The target is an SMI1/KNR4 family protein from Streptomyces.

Target sequence: MDYSDFETLLEQVRSTHPFWFEGFEGWRASEGEIADVEANFRVVLPAAYRRFMTTVGGGGFGFLDIFPLGPRQGSVEDFQSVNGEPWWDANFVAFSPVGTGDLWGFMVENGVCLDQVTFLDHETRDVVSENQEFLEFLVSKALQP

Starting minibinder sequence: SEEEEELFKIILKKMLQNLKDFGFDSDPEDAEKFLLDYKDAIAKAVAAGISDEEIDQIALLFALRYMRLKRRERKQ

Backbone model:
């Protein structure tokens, strides 16, 4: 889906279900913060994810929790702390906690994030594609129960 | 009010059931303490005439937020 269709749907959902966004922090990333993360982790982030992070931001986004790109007042975890762990897999970047210890993220090939969202099992380290790109994933997992 | 207190108890019960269904080991008193931070938001929902379906959705929302918060706190 393109970003403008996502924005239209998001406005409709926020209007009809305001409680789903109660307390949503909307911790936006600056263009500089995006660039620093990409340089630090040596990755190119998906375009839709970058745009979402600069225009909407992280936090309690409907039924998902989206990591802010860096530490924020009141944040429990952030993209940099999660993906910066010494034991972390360089071929995966996480953007959201499932809640079980497992993570949603993007696989990385040759320094470029794949567009499909991937589930990572924290115990087995098995990966499973959600068969959805980022915006479709948000619609299916954040914008409905 | 009595309506607000009754709705709070219903949401807490459903939230705890969701946590149990997720397999998340929770302390009911701590979960209640977490939910108390949303007491004013719950009161607004009562005033707006919240449906049973919306109650289920809100209980799910709080269970997810609570579980994610507590998993981070248990990580040392």
């Amino acid at each position: 889906m393109d970003y403008s269709d996502f924005e239209t749907l998001l406005e409709q959902v926020r209007s009809t279900h305001p409680f789903w966004f109660e307390g949503f922090e909307g911790w936006r990333a600056s263009e500089g913060e995006i660039a620093d993360v990409e340089a630090n982790f040596r990755v190119v982030l998906p375009a839709a994810y970058r745009r979402f992070m600069t225009t909407v931001g992280g936090g309690g986004f409907g039924f998902l929790d989206i990591f802010p790109l860096g530490p924020r007042q009141g944040s429990v975890e952030d993209f940099q702390s999660v993906n910066g762990e010494p034991w972390w897999d360089a071929n995966f970047v996480a953007f959201s906690p499932v809640g079980t210890g497992d993570l949603w993220g993007f696989m990385v090939e040759n320094g470029v994030c794949l567009d499909q969202v991937t589930f990572l099992d924290h115990e087995t380290r098995d990966v499973v594609s959600e068969n959805q790109e980022f915006l479709e994933f948000l619609v299916s997992k954040a914008l409905q129960p | 009010s009595e309506e607000e207190e009754e709705l709070f108890k219903i949401i807490l019960k459903k939230m705890l059931q969701n946590l149990k269904d997720f397999g998340f080991d929770s302390d009911p008193e701590d979960a209640e303490k977490f939910l108390l931070d949303y007491k004013d938001a719950i009161a607004k929902a009562v005033a707006a005439g919240i449906s049973d379906e919306e109650i289920d959705q809100i209980a799910l929302l709080f269970a997810l937020r609570y579980m994610r918060l507590k998993r981070r706190e248990r990580k040392q």

Every structure and binding outcome described here is a computed prediction rather than a measurement.

## Mutant 1

What does L60F/L61D/R68G, in the binder's third helix, do to the starting design? It scores far below the start, which remains the current lead.

In the start, binder L60 rests on target F63 and P145, and binder L61 on the rings of target F19, W20 and F63. Binder R68 hydrogen-bonds to the target backbone at F63, P97 and V98. The mutant cannot be placed reliably. Burying aspartate among aromatic rings is probably costly, as is trading arginine for helix-loosening glycine, but the effects cannot be separated.

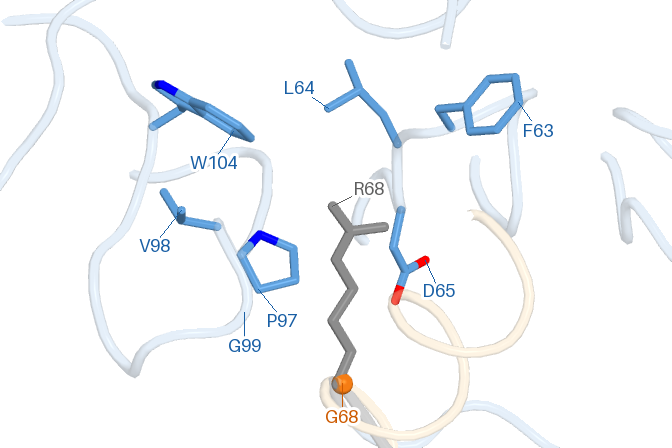
R68G, overlaid on the earlier design's pose, with the old side chain gray, the new residue orange and target residues including F63, P97 and V98 blue. Throughout, dashed lines are the polar contacts of just the one model drawn; some don't hold up in repeat predictions, and the text doesn't count them.

## Mutant 2

How does R72Y, near the end of the third helix, fare? It is predicted to be tolerated, with no clear gain, so the start is kept.

Both side chains lie against target V76 and E77, and tyrosine adds a hydrogen bond to the V76 backbone. A new bond need not help, perhaps because it only replaces one made with water.

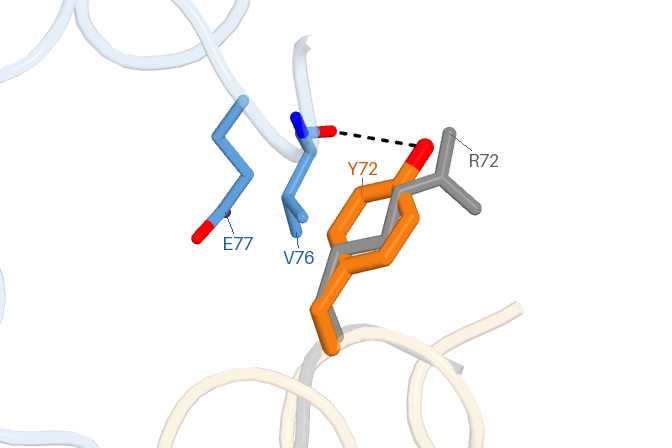
R72Y beside target V76 and E77.

## Mutant 3

And the same exchange one residue earlier, R71Y? Predicted binding is stronger, and this mutant becomes the current lead.

Arginine lies along target G99 and T100 and hydrogen-bonds to their backbone. Tyrosine gives up those bonds and settles against target T100 and G101. Glycine leaves a loop's backbone exposed, and a flat ring may cover that surface while sacrificing less freedom of movement than arginine.

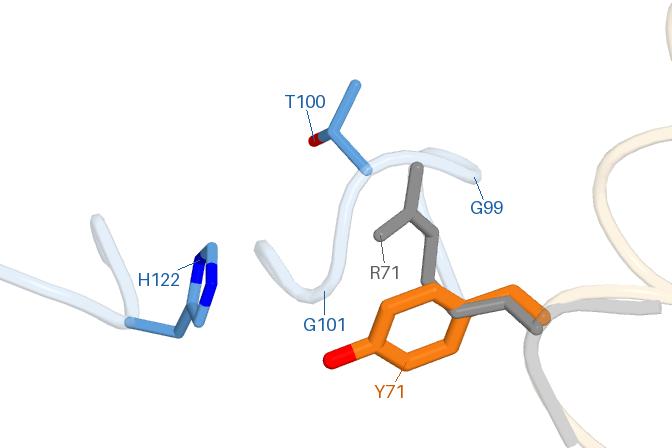
R71Y with target G99, T100, G101 and H122.

## Mutant 4

What happens with Y38F/K44Y/L61Y, spanning the second and third helices? The mutant comes out far behind the current lead in the prediction and is dropped.

Beforehand, binder Y38 touches target E22, binder K44 has no lasting partner, and binder L61 fits against target W20 and F63. Afterwards, no dependable complex emerges. Tyrosine may be too bulky for the leucine's place, although the other edits could contribute.

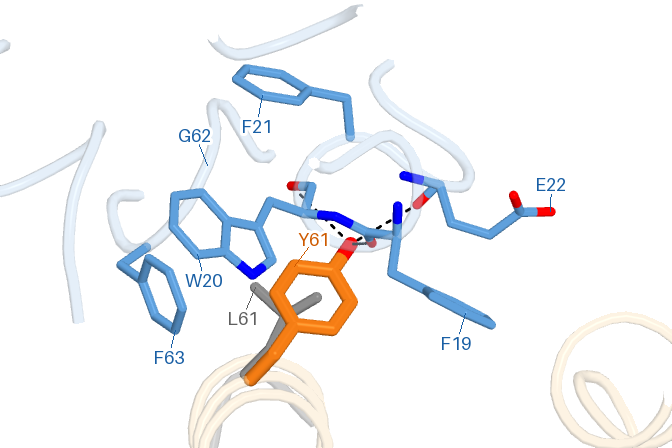
L61Y among target residues including F19, W20 and F63.

## Mutant 5

Where does K44R/L61Q/R72I land? It scores far below the current lead and is set aside.

Binder L61 again loses the side chain that meets target W20 and F63, and binder R72 the charge that, in this lead, pairs with target D65. The mutant's placement is uncertain. Polar glutamine plausibly suits the aromatic patch poorly, but it is not tested alone.

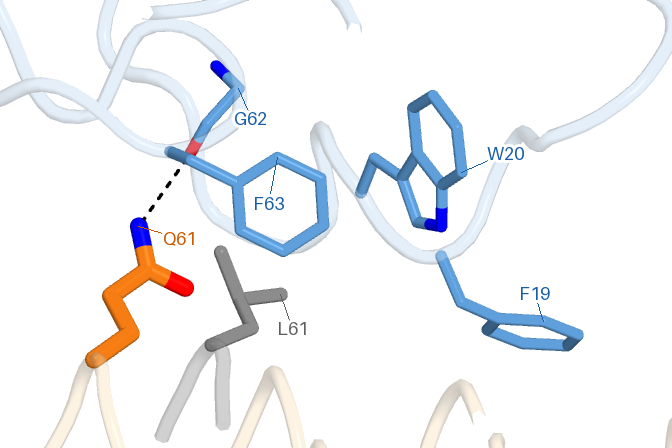
L61Q with target F19, W20, G62 and F63.

## Mutant 6

Does A41V, in the second helix, shift the prediction? Predicted binding is about the same, and the edit is not kept.

Alanine touches target E22, while the larger valine also reaches target F19. Binder K44 and A48 meet F19 too, and K44 forms a salt bridge with E22 as binder Y38 leaves it. These extra contacts bring no evident benefit.

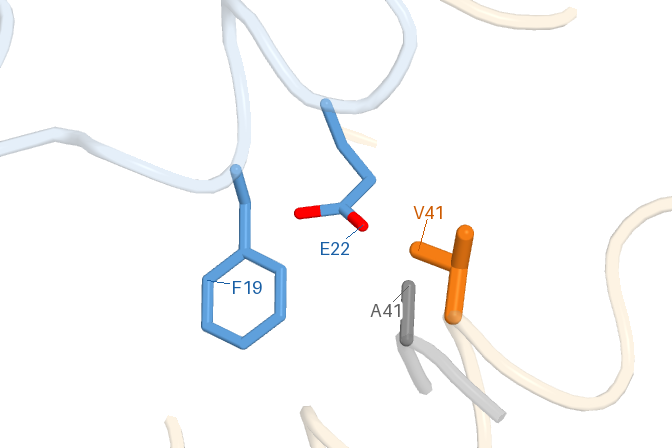
A41V next to target F19 and E22.

## Mutant 7

What about R65L, midway along the third helix? The edit is predicted to be severely damaging, so arginine stays.

In the current lead, binder R65 hydrogen-bonds to the target backbone at W20, E22 and G60. Leucine is shorter, has no side-chain donors for backbone carbonyls and finds no stable contact. Losing those bonds is the likely cost in this lead, and a new salt bridge from binder K44 to target E22 does not make up for it.

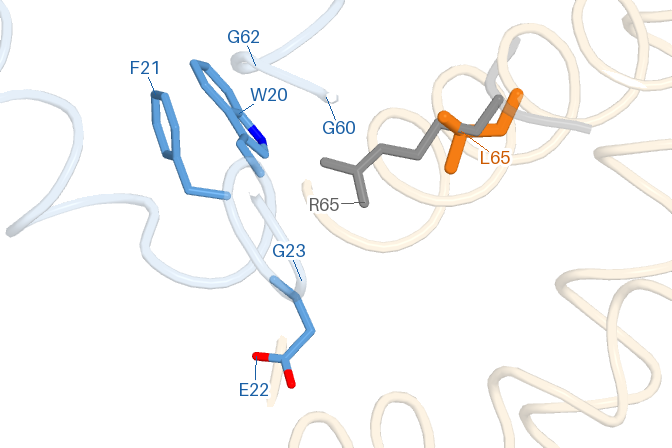
R65L with nearby target residues, including W20, E22 and G60.

## Mutant 8

What comes of R72Q, which swaps a charge for a neutral amide? It scores level with the current lead, which is retained.

Arginine's salt bridge to target D65 disappears, but glutamine still rests on target V76 and E77 and hydrogen-bonds to the latter. Together with the tyrosine result, this suggests that binder position 72 does not need a positive charge.

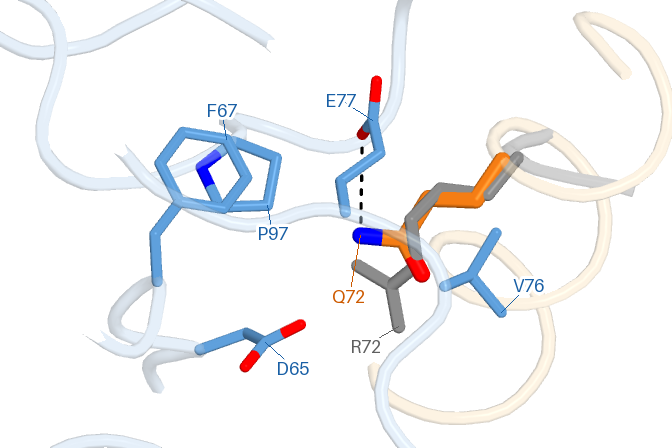
R72Q near target residues including D65, V76 and E77.

## Mutant 9

How does the design respond to Q57R/M67T/R68D, along the third helix? Predicted binding is much weaker, and none of the edits is carried forward.

In the current lead, binder Q57 hydrogen-bonds to target W20, binder M67 covers target G99, and binder R68 bonds to the target backbone at F63, P97 and V98. The mutant has no trustworthy docked arrangement. Aspartate cannot donate hydrogen bonds to carbonyl oxygens, making R68D a reasonable suspect, though threonine may also destabilize the helix.

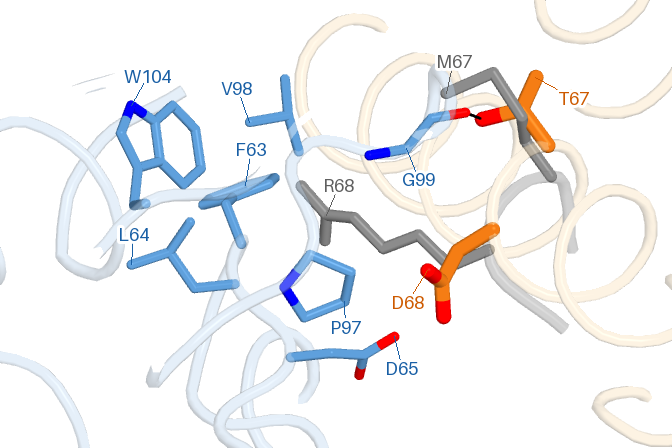
R68D and M67T with target residues including F63, P97, V98 and G99.

## Mutant 10

What follows from placing glutamates in the third helix with L64E/R65E/K75E? The mutant falls far behind in the prediction, leaving the current lead in place.

The edits replace binder L64, which leans on target F63, the backbone-bonding binder R65, and binder K75, which pairs with target E77. The new contacts cannot be modelled with confidence. Since the target presents E22, D65 and E77 here, charge repulsion is a plausible cause, alongside lost hydrophobic packing.

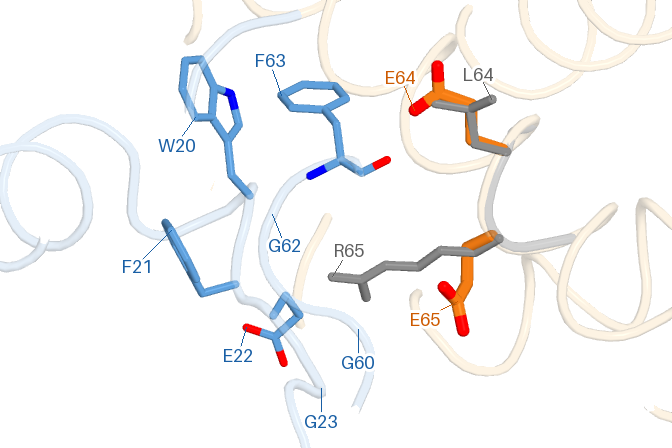
R65E and L64E, overlaid on the earlier design's pose, with target residues including W20, E22, G60 and F63.

## Mutant 11

What is the effect of A45M/Q57N/L69K, across the second and third helices? The combination is predicted to be advantageous and becomes the current lead, with R71Y retained.

Binder M45 keeps alanine's contact with target F19 and offers a larger nonpolar surface. Binder N57 stays against target W20 and P145 but lacks glutamine's hydrogen bond to W20. Binder L69 only grazes target V76, and its replacement has no regular partner.

Elsewhere, binder K44 and A48 close in on target F19, binder E54 gains a hydrogen bond to target H17, and binder Y38 leaves target E22. A snugger fit around F19 may explain the gain, though no single edit can claim it.

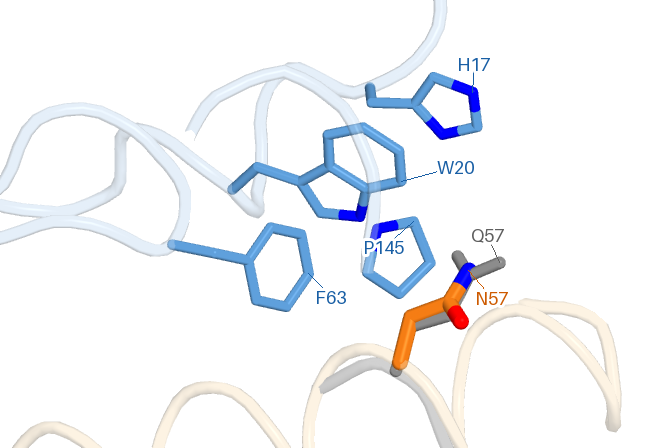
Q57N with target H17, W20, F63 and P145.

## Mutant 12

Where does E4A/I55T/K75R leave the design? It scores about the same as the current lead and is not adopted.

Binder positions 4, in the first helix, and 55, in the third, make no sustained target contact before or after. Arginine at binder position 75 preserves lysine's salt bridge with target E77, so either positive side chain seems to serve. Binder I50 also comes to touch target F19, without apparent benefit.

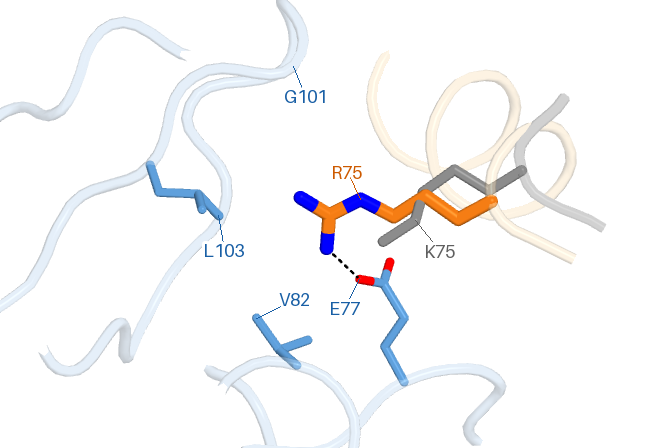
K75R with target E77, V82, G101 and L103.

## Mutant 13

What if K44E reverses a charge in the second helix? The reversal is predicted to be tolerated, with little change, and the current lead keeps its lysine.

Glutamate still lies against target F19, although it brings a like charge near target E22. Binder Y38 and I50 gain contacts with target E22 and F19, respectively. These may offset the repulsion, or water may screen it.

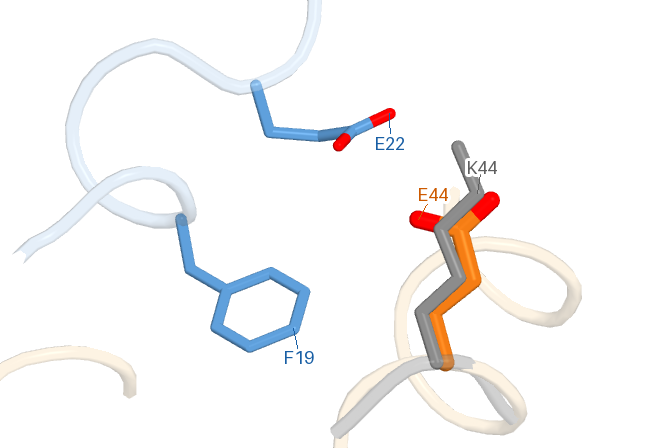
K44E beside target F19 and E22.

## Mutant 14

How does R65M/M67Q/Y71Q, in the third helix, compare? It comes out even in the prediction, so the current lead stands.

Binder Q67 keeps methionine's contact with target G99, and binder Q71 covers G99 as well as tyrosine's partners, target T100 and G101. Binder M65 loses arginine's bond to the target E22 backbone and holds no other contact.

The contrast with R65L is instructive. In this lead, binder R65 already lacks its bonds to target W20 and G60, so there may be less to lose. The accompanying edits could also compensate.

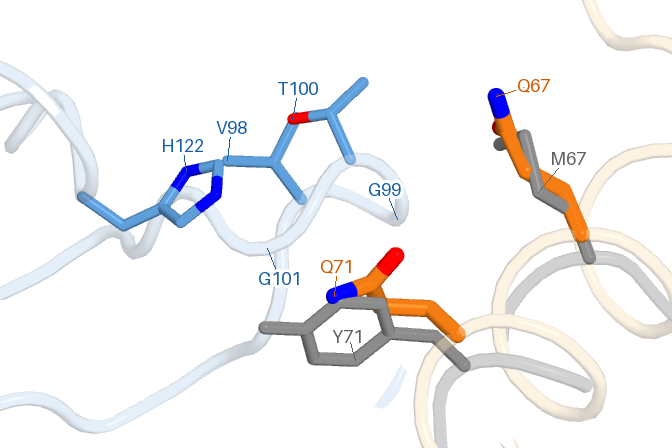
Y71Q and M67Q with target residues including G99, T100 and G101.

## Mutant 15

What does R68N do on its own? Predicted binding is weaker, and the edit is discarded.

Here binder R68 hydrogen-bonds to the backbone of target F63 and V98 and lies against target L64. Asparagine instead bonds to target D65 and the G99 backbone and touches target P97, while binder R65 gains a bond to the target G62 backbone. The new network apparently cannot replace arginine's long reach and charged, donor-rich tip.

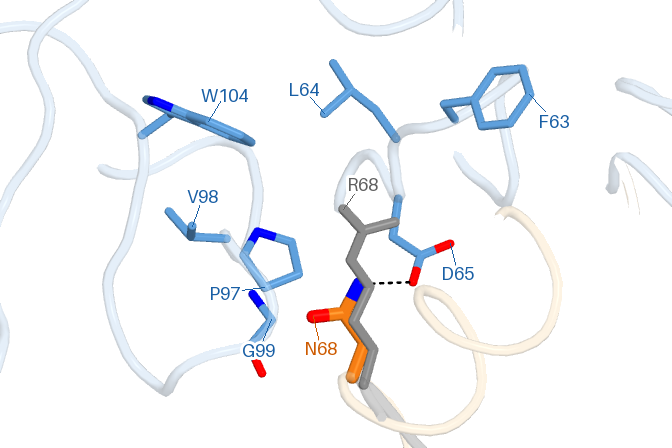
R68N among target residues including F63, D65, P97, V98 and G99.

## Mutant 16

And M45R/A48S/R65Y, in the second and third helices? This mutant scores far below the current lead and goes no further.

Binder R45 still touches target F19, as methionine does, but binder S48 loses alanine's contact with that ring. Binder Y65 bonds to the target backbone at G60 and G62 instead of E22. Binder A41, L61 and F62 pick up F19 as binder K44 leaves it, and binder E54 no longer presses against target W20.

More polar surroundings may suit F19 poorly, but these mixed contact changes do not readily explain so large a drop.

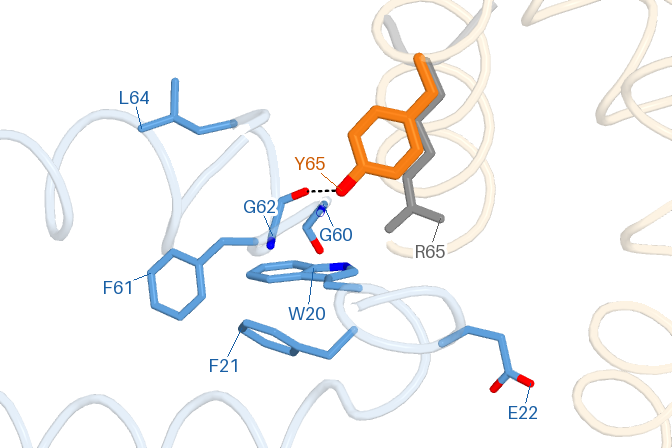
R65Y with target residues including E22, G60 and G62.

## Mutant 17

What results when N57A shortens a third-helix side chain? Predicted binding is essentially unchanged, and asparagine is kept.

Alanine touches the same target residues, W20 and P145, and binder I50 gains a contact with target F19. The amide at binder position 57 therefore looks dispensable, with the packing perhaps supplied by atoms close to the backbone.

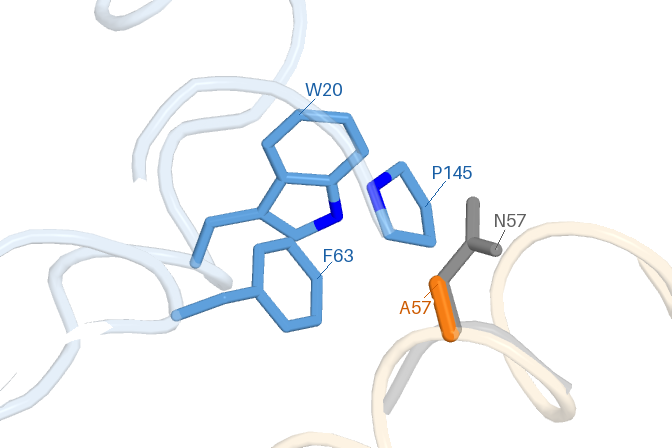
N57A with target W20, F63 and P145.

## Mutant 18

How does A41V behave now that the current lead has changed? It again scores about level and is not taken up.

This time valine touches only target E22, just as alanine does. Binder R65 loses its hydrogen bond to the E22 backbone, which supports the inference that this particular bond contributes little here.

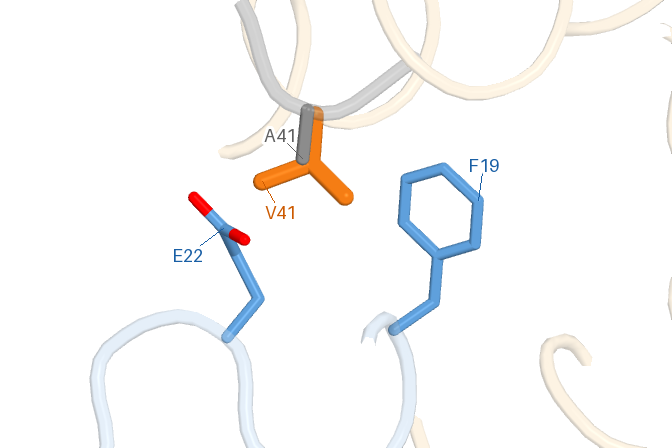
A41V alongside target F19 and E22.

## Mutant 19

What happens with L61V/R68L/Q76V, in the third helix and the binder's tail? The mutant comes out behind in the prediction, and the current lead is unchanged.

Binder V61 keeps leucine's contact with target F63 but no longer reaches target W20. Binder L68 rests on target D65 and P97, without arginine's backbone bonds. Binder position 76 loses a faint contact with target V76. The first two losses seem the likelier causes, given earlier mutants, but their shares are unknown.

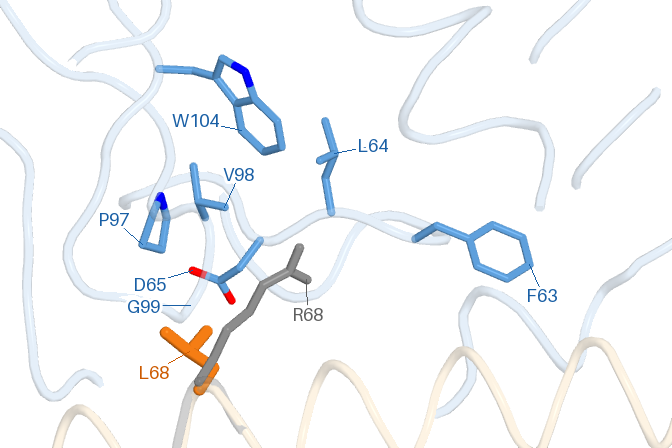
R68L with target residues including F63, D65, P97 and V98.

## What this target wants from a binder

The best design overall is mutant 11, which carries A45M/Q57N/L69K/R71Y and scores above the start.

Final sequence: SEEEEELFKIILKKMLQNLKDFGFDSDPEDAEKFLLDYKDAIAKMVAAGISDEEIDNIALLFALRYMRKKYRERKQ

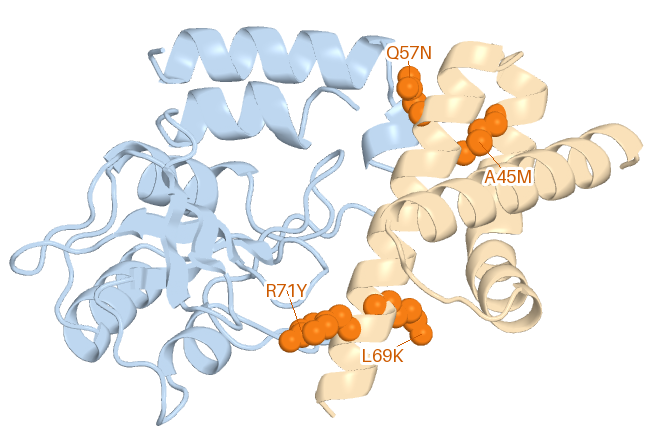
The whole final complex, with the target pale blue, the binder pale orange and side chains that differ from the start as orange spheres.

The predictions favor a largely nonpolar face against the target's aromatic residues. Binder M45, A48 and I58 surround target F19, binder L60, L61 and L64 cover target F63, and L61 also reaches target W20. Leucine is the safest choice at binder position 61: every mutant replacing it scores lower, although each carries other edits too.

They also favor side chains that engage the target's exposed backbone. Arginine is preferred at binder position 68, where it bonds to target F63 and V98. It is also the prudent choice at 65, though methionine is tolerated in one combination. At binder position 71, tyrosine against target T100 and G101 is predicted to bind better than arginine, and glutamine may also serve.

There is more freedom at binder positions 41 (alanine or valine), 44 (lysine or glutamate), 57 (asparagine or alanine) and 72 (arginine, tyrosine or glutamine), while either lysine or arginine at 75 pairs with target E77. The predictions argue against shortening binder R68, against combinations that put polar or oversized residues at binder position 61, and against loading the third helix's contact face with negative charge opposite the target's acidic residues.